A binder for this site has to cover exposed leucine, isoleucine and valine side chains on a helical surface while accommodating the arginines and acidic residues around them. The target is an ArsR family transcriptional regulator from Gleimia, possibly one domain of it, and the binder is an antibody Fv. All structures and binding changes here are computed predictions, not laboratory measurements.

Target sequence: MSDYSIDEFTAVVDLFKALASRKRLEILRILFDSPKCVHEICELVEISQPLASQHLRVLRQAKIIALESRGRENIYSIADEHVRHLVIDAIEHMSE

Starting design: VH: QVQLVQSGAEVKKPGASVKVSCKASGYNFDSHSIQWVRQAPGQGLEWMGEIYPFFNFAEYTENFKDRVTMTRDTSTSTVYMELSSLRSEDTAVYYCARAKRKRGKGYFFAVWGQGTLVTVSS VL: DIQMTQSPSSLSASVGDRVTITCGASENINNYLNWYQQKPGKAPKLLIYGASNLQDGVPSRFSGSGSGTDFTLTISSLQPEDFATYYCQNGLKRSFTFGQGTKVEIK

Here is the predicted structure of the unmutated complex.
């Protein structure tokens, strides 16, 4: 093993951990279409608001999505567009 | 068996738009990209771009990026290609095709739709 | 974009002939080269992928070779059903450009 930085591996591991959930991939799918509030996410992904909020927190902490407050609503959007290509490549690889 | 079935032939006037559908069946719609290729009468094959159905995300060649939009409807396993500001030179057969990848072999189009003739005339 | 150049543009041959079609890429595409057959009024049909891999259901008289920038499709003994137009295509993810085609006609 070369002298690869442990901090660089930690960031990569954290990225994969954030993506390692069927529901989080479904959330990313709909957010790549357009920004959405938590109520829309719950409806489209068919999960409870507490569970959706938990998943959204994981994705925000990994800096994959961002939150913007608009009046009384919280709007979630994609912050890291590169995640799209990563997920596409994984899908294509697993379909080889 | 994997199938791609396209919408029927269209006749359009210059300046109009056309929307061609491609319905996929026999596989997980989200697992492979759908490619669009056109062929003008007596001419070769021209790759236009692709859509990744999982994300409703499309990429287009430079020649088409300003006039083409690709979308999909997951509930019907259907992709759409819309070409706007039609000109007579857009008269062609438009094909959808499913891209497959194999390790060390690149991408290839093993399954094609039957083609959709679009005629642009005054 | 990667440009694909086929040669010849057309050829005439008899049943039983050995037919060779070449395809050149404007830059190195490793072995990511595909060959398609197209008959009038029909969609293209994949023959060869990854330069030399025969697609399921394609007769063994078809073969492909080459790597880098120079590729060849060979039909070892031409059959009546092989009269068609043949296209090479770049399979390297960037642009999936096609060659201009080679029409194989009955002499």
């Amino acid at each position: 093993m070369s002298d690869y930085s442990i901090d660089e591996f930690t960031a990569v591991v954290d990225l994969f951990k954030a993506l390692a959930s069927r529901k989080r991939l479904e959330i990313l799918r709909i957010l790549f279409d357009s920004p959405k509030c938590v109520h829309e996410i719950c409806e489209l992904v068919e999960i409870s608001q507490p569970l959706a909020s938990q998943h959204l927190r994981v994705l925000r902490q990994a800096k994959i999505i961002a939150l913007e407050s608009r009046g009384r609503e919280n709007i979630y959007s994609i912050a890291d567009e590169h995640v799209r290509h990563l997920v596409i490549d994984a899908i294509e690889h697993m379909s080889e | 068996q994997v199938q791609l079935v396209q919408s029927g032939a269209e006749v359009k006037k210059p300046g109009a738009s056309v929307k061609v559908s491609c319905k996929a069946s026999g596989y997980n719609f989200d697992s492979h990209s759908i490619q669009w290729v056109r062929q003008a009468p007596g001419q070769g094959l021209e790759w236009m771009g692709e859509i990744y159905p999982f994300f409703n995300f499309a990429e287009y060649t430079e020649n088409f990026k300003d006039r083409v939009t690709m979308t999909r409807d997951t509930s019907t396993s259907t992709v759409y290609m819309e070409l706007s500001s039609l000109r007579s030179e857009d008269t062609a057969v438009y094909y959808c095709a499913r891209a497959k990848r194999k390790r060390g072999k690149g991408y290839f189009f093993a399954v094609w739709g039957q083609g959709t003739l679009v005629t642009v005339s005054s | 974009d990667i440009q694909m150049t086929q040669s010849p543009s057309s050829l005439s041959a008899s049943v039983g002939d050995r037919v060779t079609i070449t395809c050149g890429a404007s830059e190195n595409i490793n072995n990511y080269l595909n060959w398609y057959q197209q008959k009038p009024g029909k969609a293209p049909k994949l023959l060869i992928y990854g330069a030399s891999n025969l697609q399921d259901g394609v007769p063994s008289r078809f073969s492909g070779s080459g790597s880098g920038t120079d590729f060849t499709l060979t039909i070892s003994s031409l059959q009546p059903e092989d009269f068609a137009t043949y296209y090479c295509q770049n399979g390297l993810k960037r642009s999936f450009t096609f060659g201009q085609g080679t029409k194989v006609e009955i002499k």

Numbering is sequential along each chain. Binder residues are marked heavy or light, and unmarked residues are the target's.

In the starting model, heavy Tyr52, Phe54, Phe55 and Phe57, all in CDR-H2, lie across a target patch that includes Arg29, Arg84 and Ile88. Heavy Asp30 pairs with Arg29, while heavy Arg101 and light Lys93 meet the acidic stretch around Glu92. Each round mutates the best design so far, the incumbent.

Round 1 makes heavy N56K, F57N and E59Q. Carrying these, the modelled complex appears less stable than the incumbent's. Heavy Lys56 gains packing against Asp33 and a backbone hydrogen bond with Arg84, but heavy Asn57 and heavy Gln59 both lose touch with His85, and heavy Arg101 stops packing against Glu92. The new contacts apparently do not repay those losses.

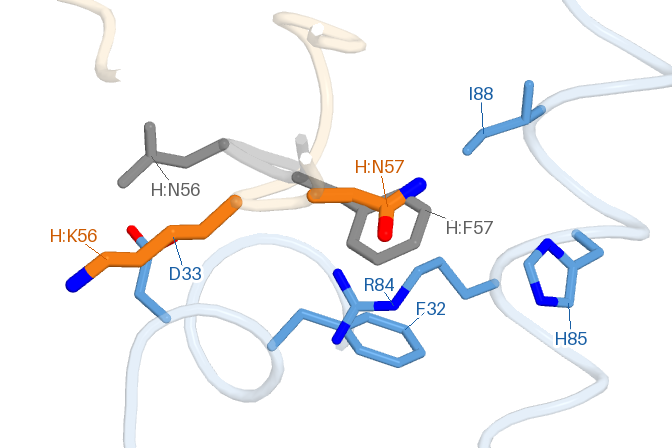
Heavy F57N and N56K near target Asp33, Arg84 and His85, with old side chains gray, new ones orange and target residues blue. The close-ups each come from a single predicted structure, whose polar contacts are dashed; the text goes by what most predictions agree on, which may be fewer bonds.

With heavy F55L and K100S in place in round 2, the binder is predicted to fall far short of the incumbent. Heavy Phe55 normally sits among Arg29, Phe32, Arg84, Val87 and Ile88, whereas heavy Lys100 in CDR-H3 only grazes Ser95 and Glu96. The variant cannot be placed reliably. I suspect the lost ring, though the mutations are not separated.

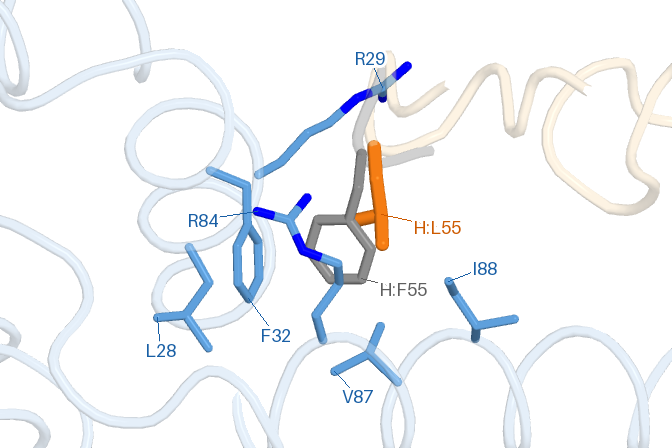
Heavy F55L among target Arg29, Phe32, Arg84, Val87 and Ile88.

In round 3, the interaction made by the heavy F54L, F57V and K102R variant loses much of its predicted strength. The incumbent rests heavy Phe54 against Arg29, Val87 and Ile91, and heavy Phe57 against Arg84 and His85; heavy Lys102 just brushes Glu96. No trustworthy arrangement emerges, perhaps because smaller aliphatic side chains cannot cover what the rings do.

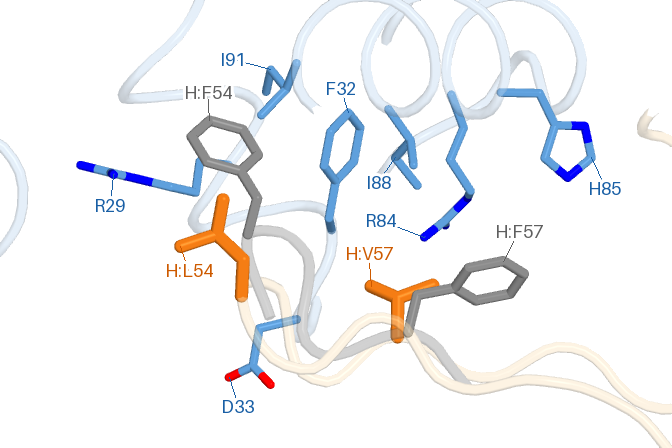
Heavy F54L and F57V beside target Arg29, Arg84, His85 and Ile91.

Carrying heavy S31L and S33H in CDR-H1, the round 4 complex is predicted to be far less stable. Both serines have only glancing contacts. Heavy Leu31 now leans on Ile91 and makes a backbone hydrogen bond with Ser95, heavy His33 packs and hydrogen-bonds with Glu92, and light Lys93 pairs with Asp89. Heavy Arg101 loses its Glu92 packing, but the contacts hardly explain so large a drop.

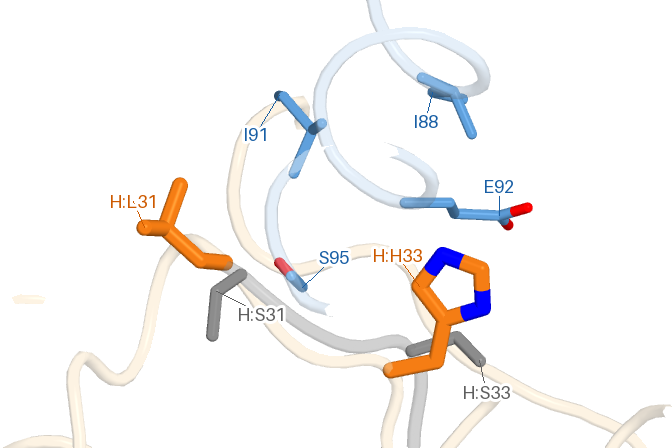
Heavy S31L and S33H beside target Ile91, Glu92 and Ser95.

With heavy F57Y and K100R in place in round 5, the binder is expected to outbind the incumbent, and both mutations are carried forward. The tyrosine lies against Arg84 and His85 as the phenylalanine does, and heavy Arg100 only skims Glu96. Ring and charge are both conserved, and the contacts offer no clear reason for the gain.

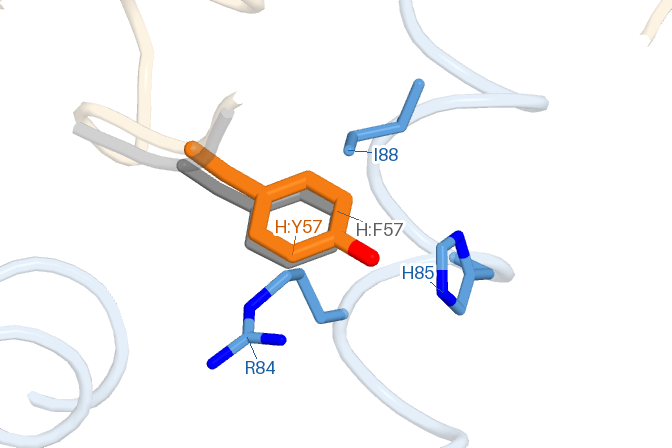
Heavy F57Y with target Arg84, His85 and Ile88.

Round 6 brings heavy D30A, F54L and N56G, and the computed interaction weakens sharply. Alanine cannot keep the salt bridge from heavy Asp30 to Arg29, leucine replaces the ring lying on Arg29 and Ile91, and heavy Asn56 has only a faint contact with Asp33 to lose. The variant's placement is uncertain, but disturbing both charge pairing and packing at Arg29 is a plausible cause.

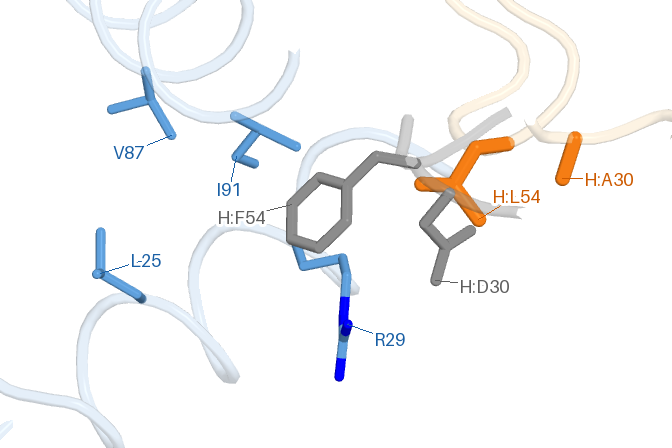
Heavy F54L and D30A near target Leu25, Arg29 and Ile91.

Carrying heavy S33G, Y52A and Y57F, the round 7 complex appears more stable in the model and becomes the incumbent. Heavy Gly33 makes no lasting contact, heavy Ala52 still touches Ile88, and the restored heavy Phe57 now reaches Ile88 as well as Arg84 and His85. Heavy Pro53 settles onto Ile88 and Ile91, and heavy His32 onto Ser95. An unfavorable approach of heavy Arg72 to Arg29 disappears, although heavy Arg101 gives up its salt bridges to Asp89 and Glu92. My reading is that removing bulk lets the loops seat more closely on the helix.

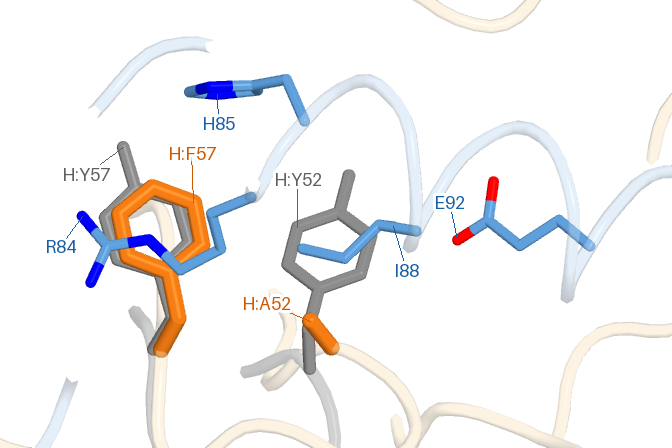
Heavy Y57F and Y52A with target Arg84, His85, Ile88 and Glu92.

With heavy A52Y and F57Y in place in round 8, the binder is predicted to underperform the incumbent badly. Heavy Tyr52 touches Ile88, but heavy Tyr57 does not. Heavy Pro53 leaves Ile88 and Ile91, heavy His32 leaves Ser95, and heavy Arg72 again approaches Arg29, while heavy Arg101 regains Asp89. Since heavy Gly33 remains, the glycine alone evidently cannot sustain the closer fit.

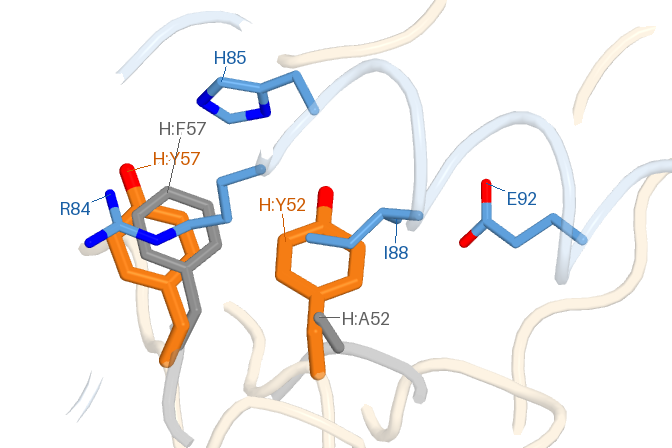
Heavy F57Y and A52Y with target Arg84, His85, Ile88 and Glu92.

The interaction made by the heavy P53L and F55W variant of round 9 is computed to be far weaker. The incumbent's heavy Pro53 nestles against Ile88, Ile91 and Glu92, and heavy Phe55 is closely surrounded. With no dependable structure for the variant, I can only infer that freeing the proline's backbone, enlarging the side chains, or both, spoils the fit.

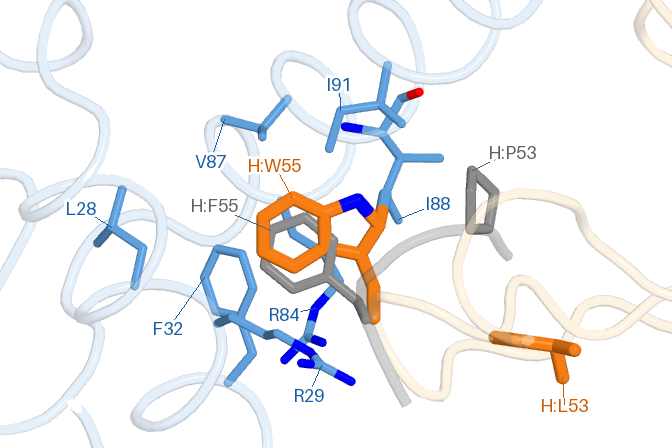
Heavy F55W and P53L among target Arg29, Phe32, Ile88 and Ile91.

Carrying heavy F54M, F57S and K102N, the round 10 complex is predicted to be much less stable, and its geometry is unresolved. Heavy Lys102 has no persistent target contact, so suspicion falls on losing heavy Phe54 from Leu25, Arg29 and Ile91, and heavy Phe57 from Arg84, His85 and Ile88. Neither flexible methionine nor small, polar serine supplies a flat packing face.

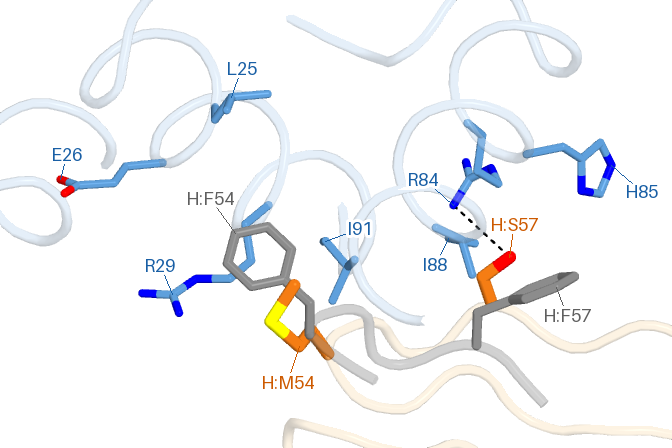
Heavy F54M and F57S near target Leu25, Arg29, Arg84 and His85.

With heavy D30T, H32Y and F55I in round 11, the binder is expected to trail the incumbent by a wide margin. These mutations remove the charge paired with Arg29, enlarge the residue resting on Ser95, and put a branched aliphatic group where a ring meets Phe32 and its neighbours. Any could matter, and the model gives no credible placement to distinguish them.

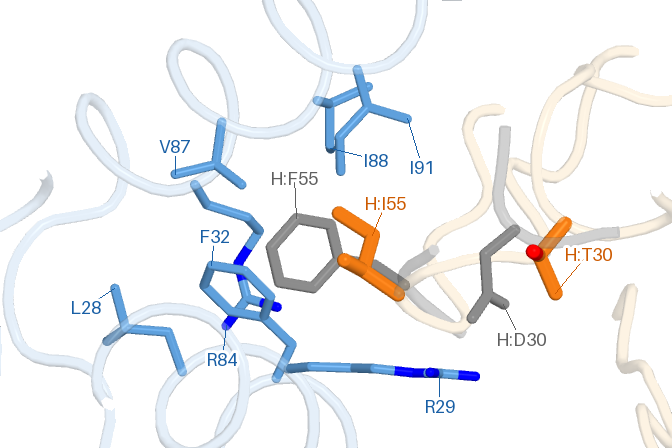
Heavy F55I and D30T among target Arg29, Phe32, Val87 and Ile88.

In round 12, the interaction made by the heavy S31Y and F57T variant loses a great deal of predicted strength. Heavy Tyr31 trades the backbone hydrogen bond with Ser95 for packing against Ile91, and heavy His32 also leaves Ser95. Heavy Thr57 packs and hydrogen-bonds with Arg84 but abandons His85 and Ile88. The new contacts seem a poor exchange for the old coverage.

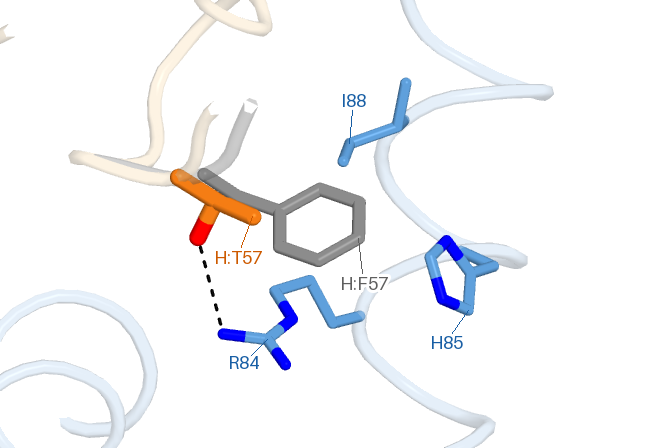
Heavy F57T with target Arg84, His85 and Ile88.

Carrying heavy F57R and R100T, the round 13 complex appears far less stable in the prediction, which settles on no reliable structure. Heavy Arg100 has only a marginal contact with Glu96, whereas heavy Phe57 covers Arg84, His85 and Ile88. Replacing that ring with a positive charge beside Arg84 looks the likelier problem.

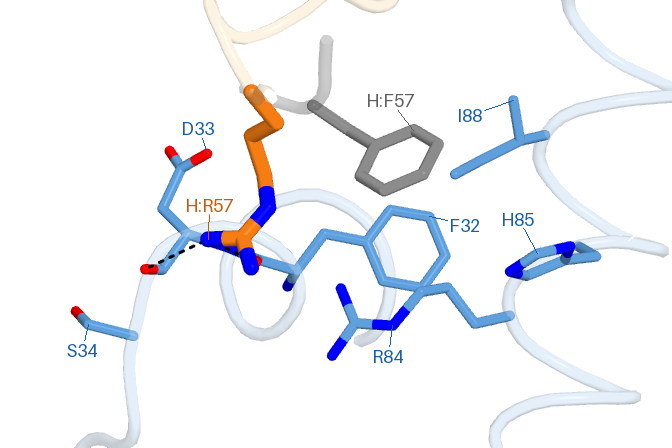
Heavy F57R near target Asp33, Arg84, His85 and Ile88.

With heavy F55W and R103L in place in round 14, the binder is predicted to do far worse than the incumbent and cannot be positioned with confidence. Heavy Arg103 merely grazes Glu96, while heavy Phe55 fills the space between Arg29, Phe32, Arg84, Val87 and Ile88. Together with the leucine and isoleucine variants, this suggests that the space suits phenylalanine's particular size and shape.

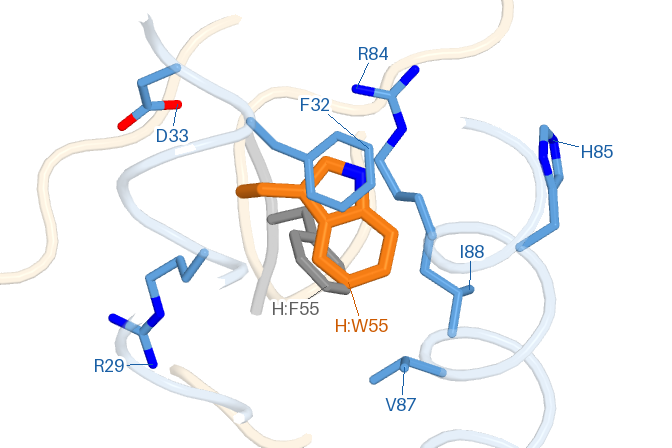
Heavy F55W, laid onto the earlier design's pose, among target Arg29, Phe32, Arg84 and Ile88.

The interaction made by the heavy G33S and P53I variant in round 15 is modelled as much weaker. Heavy Ser33 just reaches Glu92, but heavy Ile53 keeps none of the proline's packing, and heavy Phe57 loses Ile88. Heavy Arg72 returns toward Arg29 and heavy Arg101 pairs with Asp89 again, as though the binder slips back to its earlier seating.

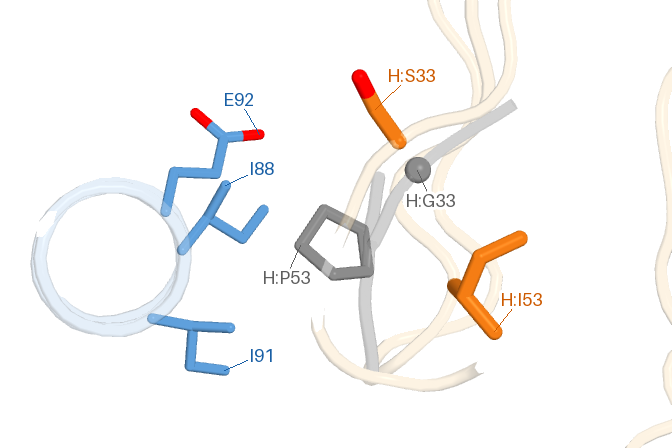
Heavy P53I and G33S with target Ile88, Ile91 and Glu92.

The best design overall is the one from round 7, predicted to bind far better than the start. It carries heavy S33G, Y52A and K100R, with heavy position 57 back at phenylalanine, and its modelled interface is confident.

Final design: VH: QVQLVQSGAEVKKPGASVKVSCKASGYNFDSHGIQWVRQAPGQGLEWMGEIAPFFNFAEYTENFKDRVTMTRDTSTSTVYMELSSLRSEDTAVYYCARARRKRGKGYFFAVWGQGTLVTVSS VL: DIQMTQSPSSLSASVGDRVTITCGASENINNYLNWYQQKPGKAPKLLIYGASNLQDGVPSRFSGSGSGTDFTLTISSLQPEDFATYYCQNGLKRSFTFGQGTKVEIK

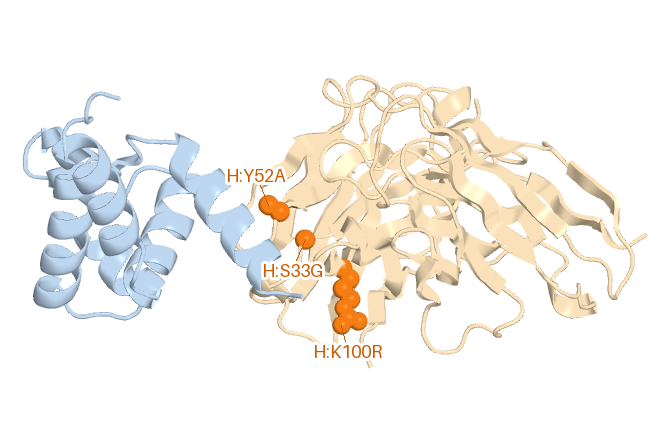
The final complex, with the target pale blue, the binder pale orange and side chains that differ from the start as orange spheres.

The predictions favor an interface carried by CDR-H2: heavy Pro53 against Ile88 and Ile91, phenylalanines at heavy 54 and 55 around Arg29, and an aromatic ring at heavy 57 over Arg84 and His85, phenylalanine in the best design. They favor small residues at heavy 33 and 52 in combination, apparently to let that packing close. Around it, the best model pairs heavy Asp30 with Arg29, heavy Arg101 with Glu96, and heavy Tyr107 and light Lys93 with Glu92, although heavy Glu50 remains uncomfortably near that same acid.

Because mutations always come in groups, these individual preferences are inferences. On that footing, the predictions argue against nonaromatic residues at heavy 54, 55 or 57, tryptophan at heavy 55, replacing heavy Pro53, and bulk at heavy 31, 33 or 52. They favor a close fit over the nonpolar patch, even at the cost of salt bridges at its edge.